Student: Which part of the target, the Suppressor of fused domain protein from Hymenobacter, does this 67-residue minibinder cover? Here are the two chains, numbered from their first residues.
Target sequence: MYDLTELQQHLQKNWQVEAQPVLWQSGPTEKLDAAFRVLEFPPGPVHAMWIYSTLGMSLNRPEDLVELHIFSDKQDATLVELLTVVASYHRNGLPLGLHHTVNFGRPWQDNSAASFGFVSLPYLDGEGLEVFEWEGKHLHNLWLIPITEEERDYKINNGWDALEEAFETRQLQYTNPYRPDCV
Starting binder: MRMWLSYRENEKGDEDLPIQVFLFSGENWKLTIVKYKKDGSIEFLELDDLSEEDKEEIKEFVKKVLS

Tutor: It covers a groove with mixed chemistry. One wall is a target helix with E81, L82, V85, S88 and Y89; beside it runs a target strand, H99 to N103, with exposed backbone. Loops add W24 and P28 at one end and L94, P95 and R106 elsewhere, while K31, R152 and K155 supply positive charge. The binder lays its first strand, W4 to R8, between helix and strand, and its second and third strands reach the helix and the W24 loop. Structures and binding outcomes alike are predictions computed from modelled complexes; nothing here is measured.

Student: The first step is P18G+Q20W+F24V, all on the binder's second strand. Which direction does the predicted affinity move?

Tutor: Downward, so the starting design stays the parent. In the parent, P18 touches the target's L94, Q20 hydrogen-bonds through its side chain to S88 and to the backbone of V85 and Y89, and F24 lies against W24. The variant's modelled pose is too uncertain to read new contacts from. One plausible factor is that tryptophan is much bulkier than glutamine and lacks its amide, but the three mutations can't be separated.

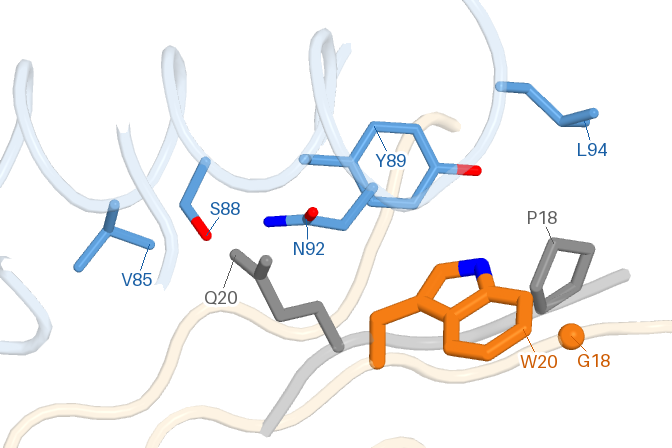
P18G and Q20W, laid onto the earlier design's pose, near the target's V85, S88, Y89, N92 and L94; old side chains are gray, new ones orange and target residues blue. Throughout, dashed lines are the polar contacts of just the one model drawn; the discussion ignores those that don't recur across predictions.

Student: Next is S6T+L31F, on the first and third strands. How does that variant fare against the parent?

Tutor: Far better, by prediction, and it becomes the new parent. S6 touches the target's Y89; T6 touches Y89 and V86. L31 lies on K31, and F31 reaches N92 as well. Both new side chains are larger and cover more of the target, which probably helps, though the step doesn't show which matters more.

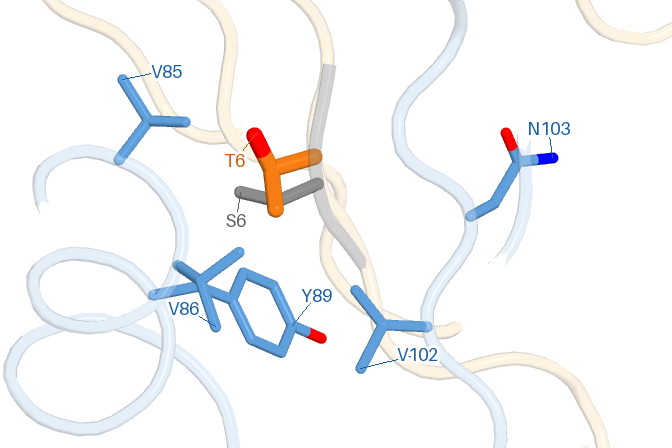
S6T beside the target's V85, V86, Y89, V102 and N103.

Student: Quick check on E9W alone, in the loop after the first strand: predicted gain, loss or wash?

Tutor: Loss, and the parent stays. E9 forms a salt bridge with the target's R152, hydrogen-bonds to N103 and touches F116. W9 keeps the backbone pairing with T101 but gives up those other contacts and leans on I156 instead. With a single mutation, the blame is clear: a likely reason is that tryptophan has no negative charge to offer R152.

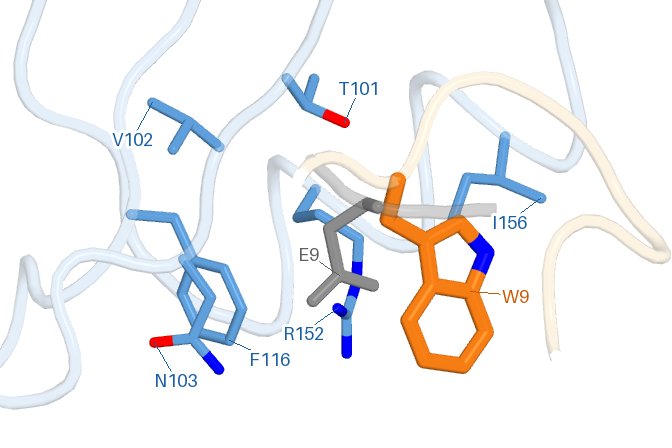
E9W near the target's T101, V102, N103, F116, R152 and I156.

Student: Assume T6Y+E9D+V62I is introduced. Is binding predicted to drop?

Tutor: Yes, sharply, so the parent is unchanged. Y6 loses the target's V86 and Y89 and sits against V85 and F104. D9 keeps the salt bridge to R152 but no longer reaches N103 or F116, plausibly because aspartate is shorter than glutamate. V62, on the binder's helix, has no steady target contact before or after. R2 also loses its salt bridge with E81. The shares of the three mutations remain unknown.

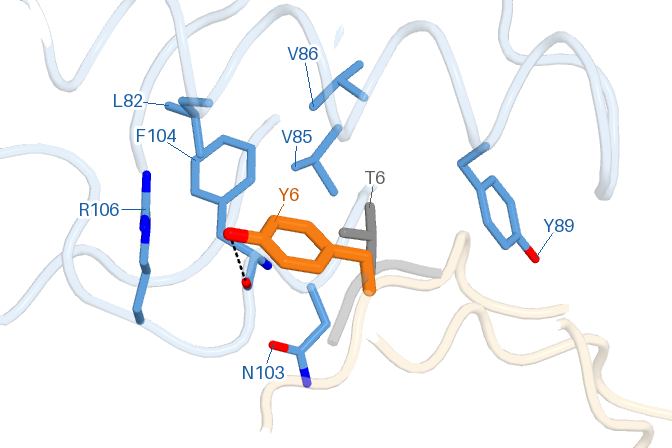
T6Y among the target's L82, V85, V86, Y89, N103, F104 and R106.

Student: Tyrosine comes up at position 6 again, now as T6Y+F31A. Should I worry about binding?

Tutor: Yes, it is predicted to worsen greatly, and the parent holds. Oddly, Y6 now touches more of the target than T6 did, including V102, N103 and F104. A31, however, no longer reaches N92, and R2 loses its salt bridge with E81. Alanine's small size may leave the area around N92 poorly covered, but the pair can't be split. The extra contacts at Y6 clearly don't guarantee a better prediction.

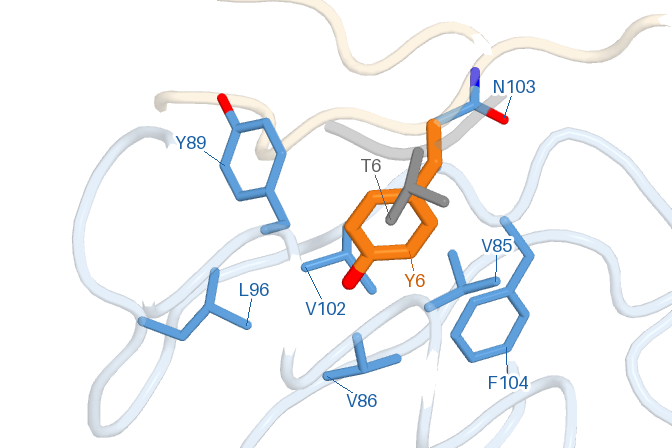
T6Y beside the target's V85, V86, Y89, L96, V102, N103 and F104.

Student: And Q20M+E27V: is it expected to keep, gain or lose binding?

Tutor: Likely to lose much of it, so the parent remains. M20 still lies on the target's S88 and Y89, but every hydrogen bond made by the Q20 side chain is gone. Methionine is about as long as glutamine but can't replace its amide, which may be the main cost. E27, in a loop, only just meets S26, and V27 has no steady contact. The effect of M20 alone isn't isolated.

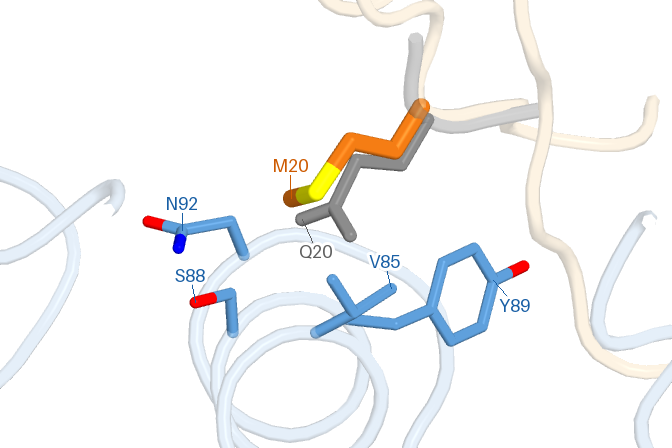
Q20M facing the target's V85, S88, Y89 and N92.

Student: Take E11F+F24Y. Which way does the affinity go?

Tutor: Downward, in the predictions, and the parent is kept. E11, in the loop after the first strand, forms a salt bridge with the target's K155; F11 merely comes near K155 and H99. F24 rests on W24 and P28, whereas Y24 has no steady contact. Losing a charge partner for K155 is one likely factor, and losing the aromatic contact at W24 is another.

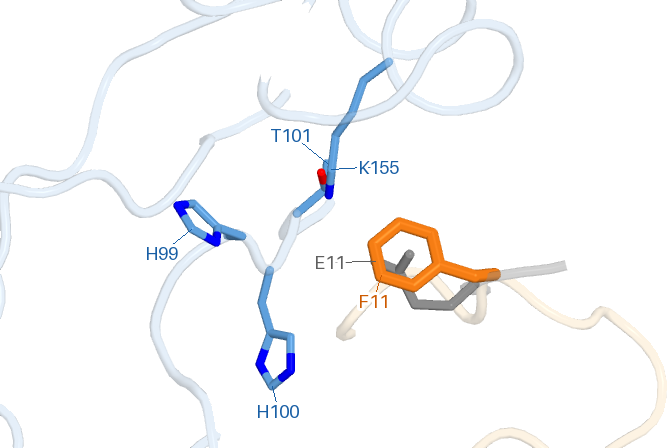
E11F near the target's H99, H100, T101 and K155.

Student: Then E11W+Q20Y. How does it compare with the parent?

Tutor: It fares worse, by prediction, and isn't carried forward. W11 gives up K155 and settles on the target's L94. Y20 still hydrogen-bonds to S88 and adds N92, but loses the side-chain bonds to the backbone of V85 and Y89. The whole binder also shifts, with W4 leaving W24 and E81. Tyrosine's greater bulk may contribute to that shift, though W11 could too.

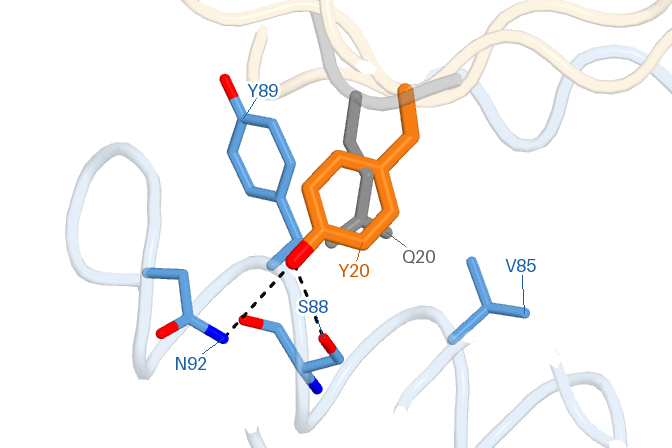
Q20Y with the target's V85, S88, Y89 and N92.

Student: R2E+E9Y+I33K: gain, loss or wash?

Tutor: A predicted loss; the parent stands. E2 swaps R2's salt bridge with the target's E81 for one with R106. Y9 still touches T101, N103, F116 and R152, with a hydrogen bond to R152 in place of the salt bridge. K33, on the third strand, hydrogen-bonds to the backbone of N92. Most lost contacts find substitutes, so the contacts explain this poorly; the missing charge at position 9 is only a possible cause.

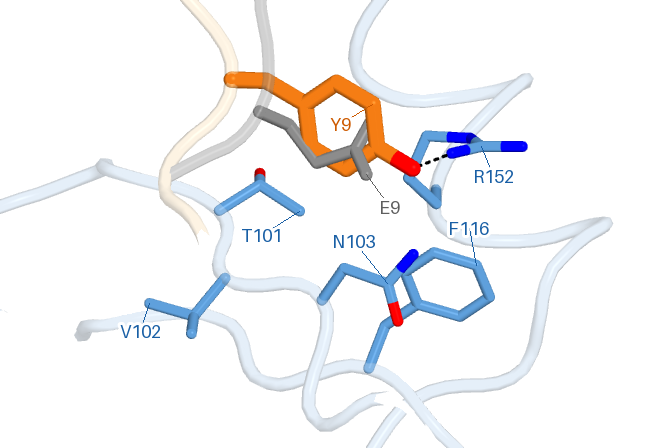
E9Y near the target's T101, V102, N103, F116 and R152.

Student: Suppose R8E+E11D+F31N goes in. Is binding predicted to drop?

Tutor: Yes, by a large margin, leaving the parent in place. R8, on the first strand, lies along the target's Y89, L94, L96 and H100, and its side chain hydrogen-bonds to the backbone of P95. E8 gains a bond to H100 but loses L94 and P95, probably because it is shorter. D11 no longer pairs with K155, and N31 loses N92. Three sites weaken together, so no one mutation can be blamed.

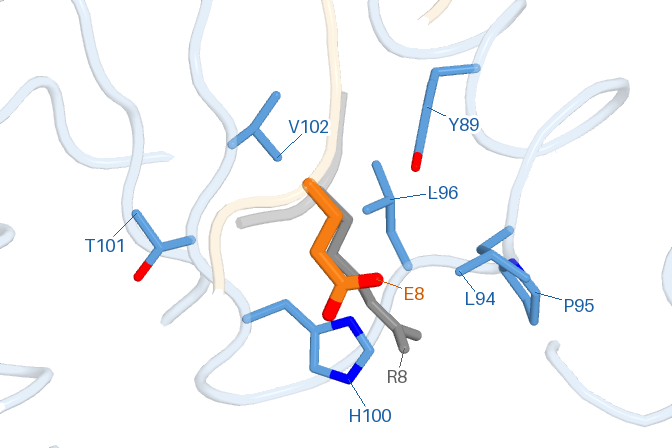
R8E beside the target's Y89, L94, P95, L96, H100, T101 and V102.

Student: I'm uneasy about L5F+E9R+Q20V. Should I be?

Tutor: Yes, binding is predicted to worsen greatly, and the parent is retained. R9 puts a positive charge close to the target's R152, where E9 had formed a salt bridge; that repulsion is a likely cost. V20 has no amide and keeps only its contact with Y89. F5, on the first strand, sits more firmly on N103 and G105 than L5 does, but that doesn't rescue the combination.

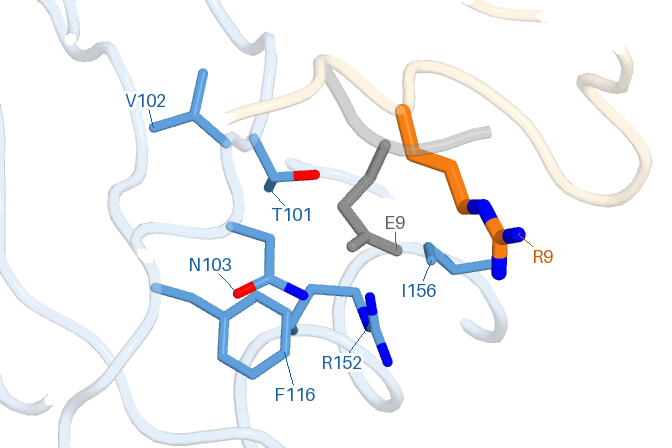
E9R near the target's T101, V102, N103, F116, R152 and I156.

Student: Would E11L+Q20M be expected to keep, gain or lose binding?

Tutor: Likely to lose a great deal, so the parent stays. L11 has no charge for the target's K155 and no steady contact. M20 touches S88, Y89 and N92 but makes none of Q20's hydrogen bonds. Methionine at position 20 has now appeared in two variants with large predicted losses, each time with a partner, so suspicion grows without becoming proof.

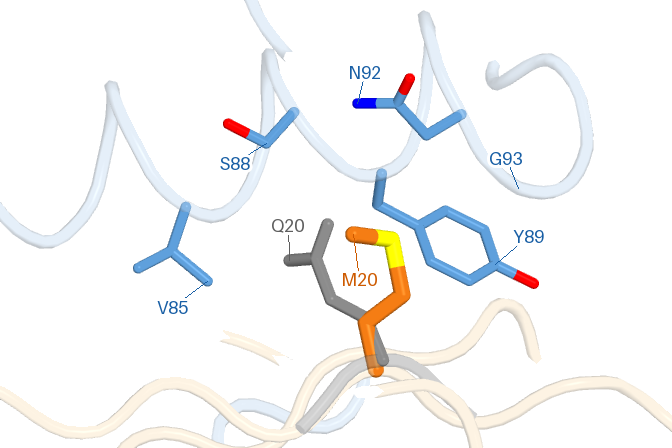
Q20M facing the target's V85, S88, Y89, N92 and G93.

Student: Now I33L by itself, on the third strand. Which direction?

Tutor: Upward, by prediction, and I33L joins the parent. I33 only grazes the target's N92, while L33 lies against G93. Leucine is as greasy and as large as isoleucine but differently branched, which may let it cover this spot better. R2 loses its salt bridge with E81 here, yet the variant still ranks higher, so that bridge doesn't look essential.

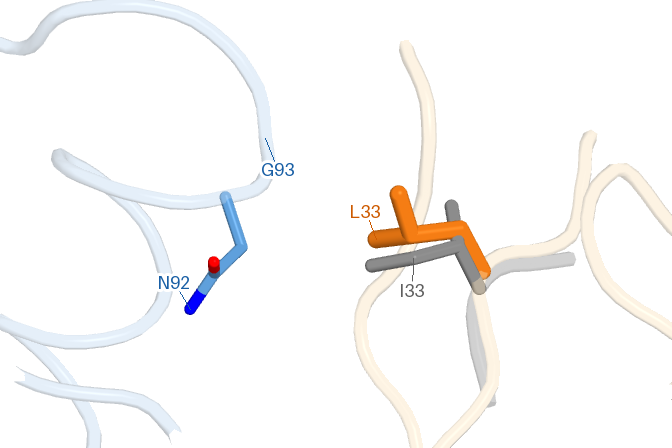
I33L beside the target's N92 and G93.

Student: N28D, also alone. How does it fare?

Tutor: About equally, in the predictions, so the parent isn't replaced. Position 28, at the start of the third strand, has no steady target contact with either residue. The added negative charge seems to have nothing close enough to act on.

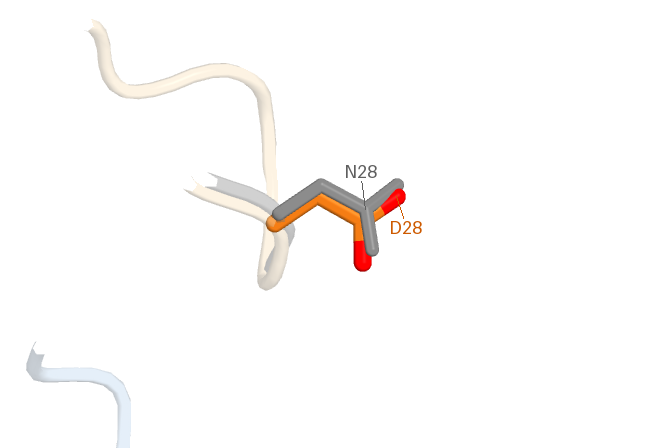
N28D, with no target residue close enough to be drawn.

Student: P18I+T32A+E57K: gain, loss or wash?

Tutor: A predicted gain, and all three mutations enter the parent. I18 keeps what P18 had: a hydrogen bond from its backbone to the target's Y89 and contact with L94. T32, on the third strand, and E57, on the helix, have no steady target contact before or after. The contacts therefore don't explain the gain, and no single mutation can claim it.

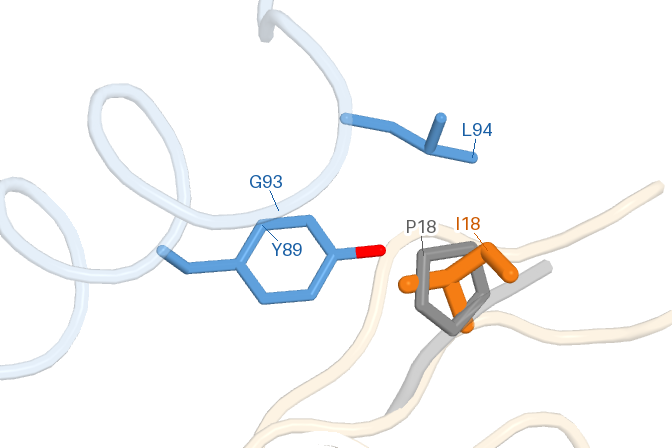
P18I near the target's Y89, G93 and L94.

Student: Assume E11Q+I18V+E46K. Does predicted binding drop?

Tutor: No, it's predicted to stay level, and the parent is kept. Q11 loses the salt bridge with the target's K155. V18 keeps I18's contacts with Y89 and L94. On the fourth strand, E46 pairs with K31, while K46 hydrogen-bonds to the backbone of N92 and the binder's D48 takes over K31. That replacement may help offset the losses.

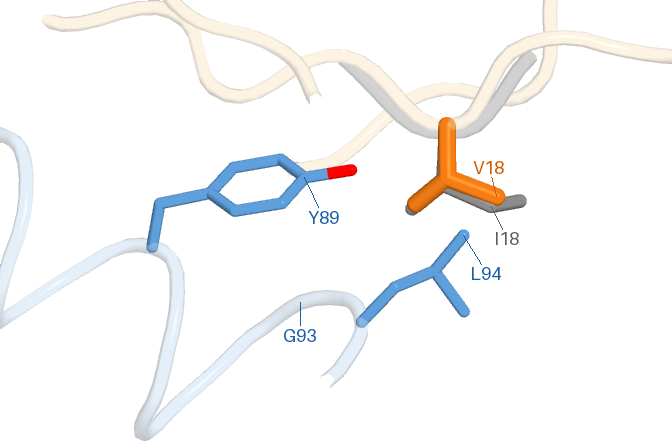
I18V near the target's Y89, G93 and L94.

Student: Should L5F+T6I+F31L worry me?

Tutor: Yes, binding is predicted to worsen, so the parent holds. I6 touches the target's V85, V86, Y89 and V102, more than T6 does, and F5 sits on N103 and G105. L31 loses N92, and F24 comes away from W24 and P28. Leucine lacks phenylalanine's flat ring, which may matter at position 31, but the mutations aren't separated.

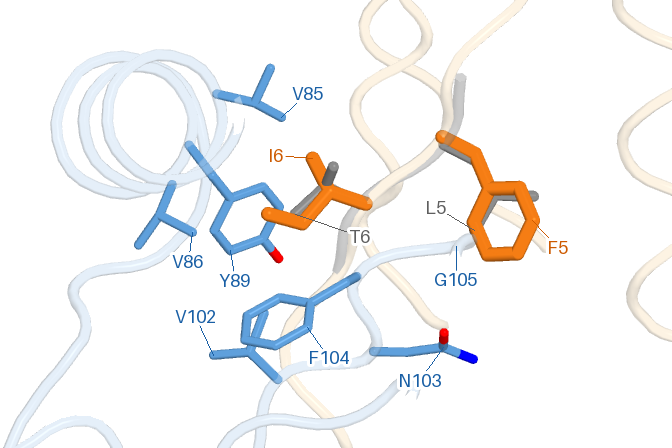
T6I and L5F among the target's V85, V86, Y89, V102, N103, F104 and G105.

Student: And E11R+Q20S: keep, gain or lose?

Tutor: Likely to lose binding, and the parent remains. R11 has the same charge as the target's K155, so the salt bridge goes. S20 is too short to do Q20's work: it barely reaches Y89 and makes none of the hydrogen bonds. Either change could plausibly cost affinity.

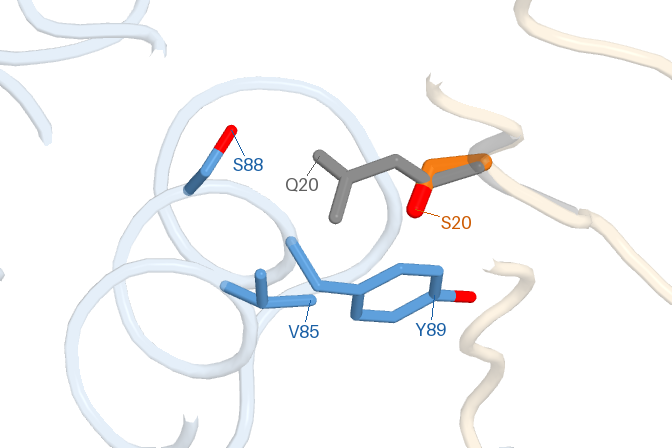
Q20S beside the target's V85, S88 and Y89.

Student: So which design is the overall best?

Tutor: The parent left standing, which carries S6T, P18I, L31F, T32A, I33L and E57K. It is predicted to bind far better than the starting design.
Final binder: MRMWLTYRENEKGDEDLIIQVFLFSGENWKFALVKYKKDGSIEFLELDDLSEEDKEKIKEFVKKVLS

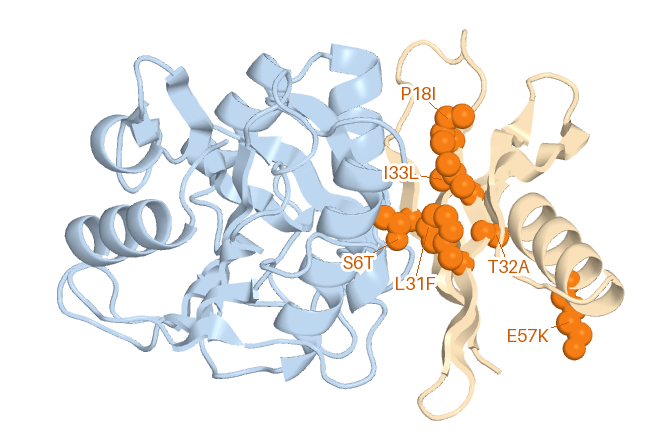
The whole final complex, with the target pale blue, the binder pale orange and the side chains that differ from the start shown as orange spheres.

Student: What does this target want from a binder, then?

Tutor: The predictions favor a negative charge with glutamate's reach at position 9, facing the target's R152 and N103. E9W alone lowers the ranking, and D, Y and R appear only in losing combinations. They also favor glutamine at 20, whose side chain bonds to the helix around V85, S88 and Y89; W, M, Y, V and S all sit in variants that rank worse, though never alone.

Position 6 seems to suit a modest side chain such as threonine, since Y and I add contacts without a better ranking. At 31, a broad aromatic over K31 and N92 looks favorable, with A, N and L all in losing combinations. Leucine at 33 has the clearest support, having been tested alone. Position 18 accepts isoleucine or valine against L94.

R8, with its long reach to P95, and F24, against W24, look worth keeping, on thinner evidence. E11 suits K155, but its loss in E11Q+I18V+E46K leaves the ranking level, so it may be dispensable. What to avoid is trading polar or charged partners for bulk, or placing positive charge by R152 or K155. More contact alone is no guarantee of stronger predicted binding.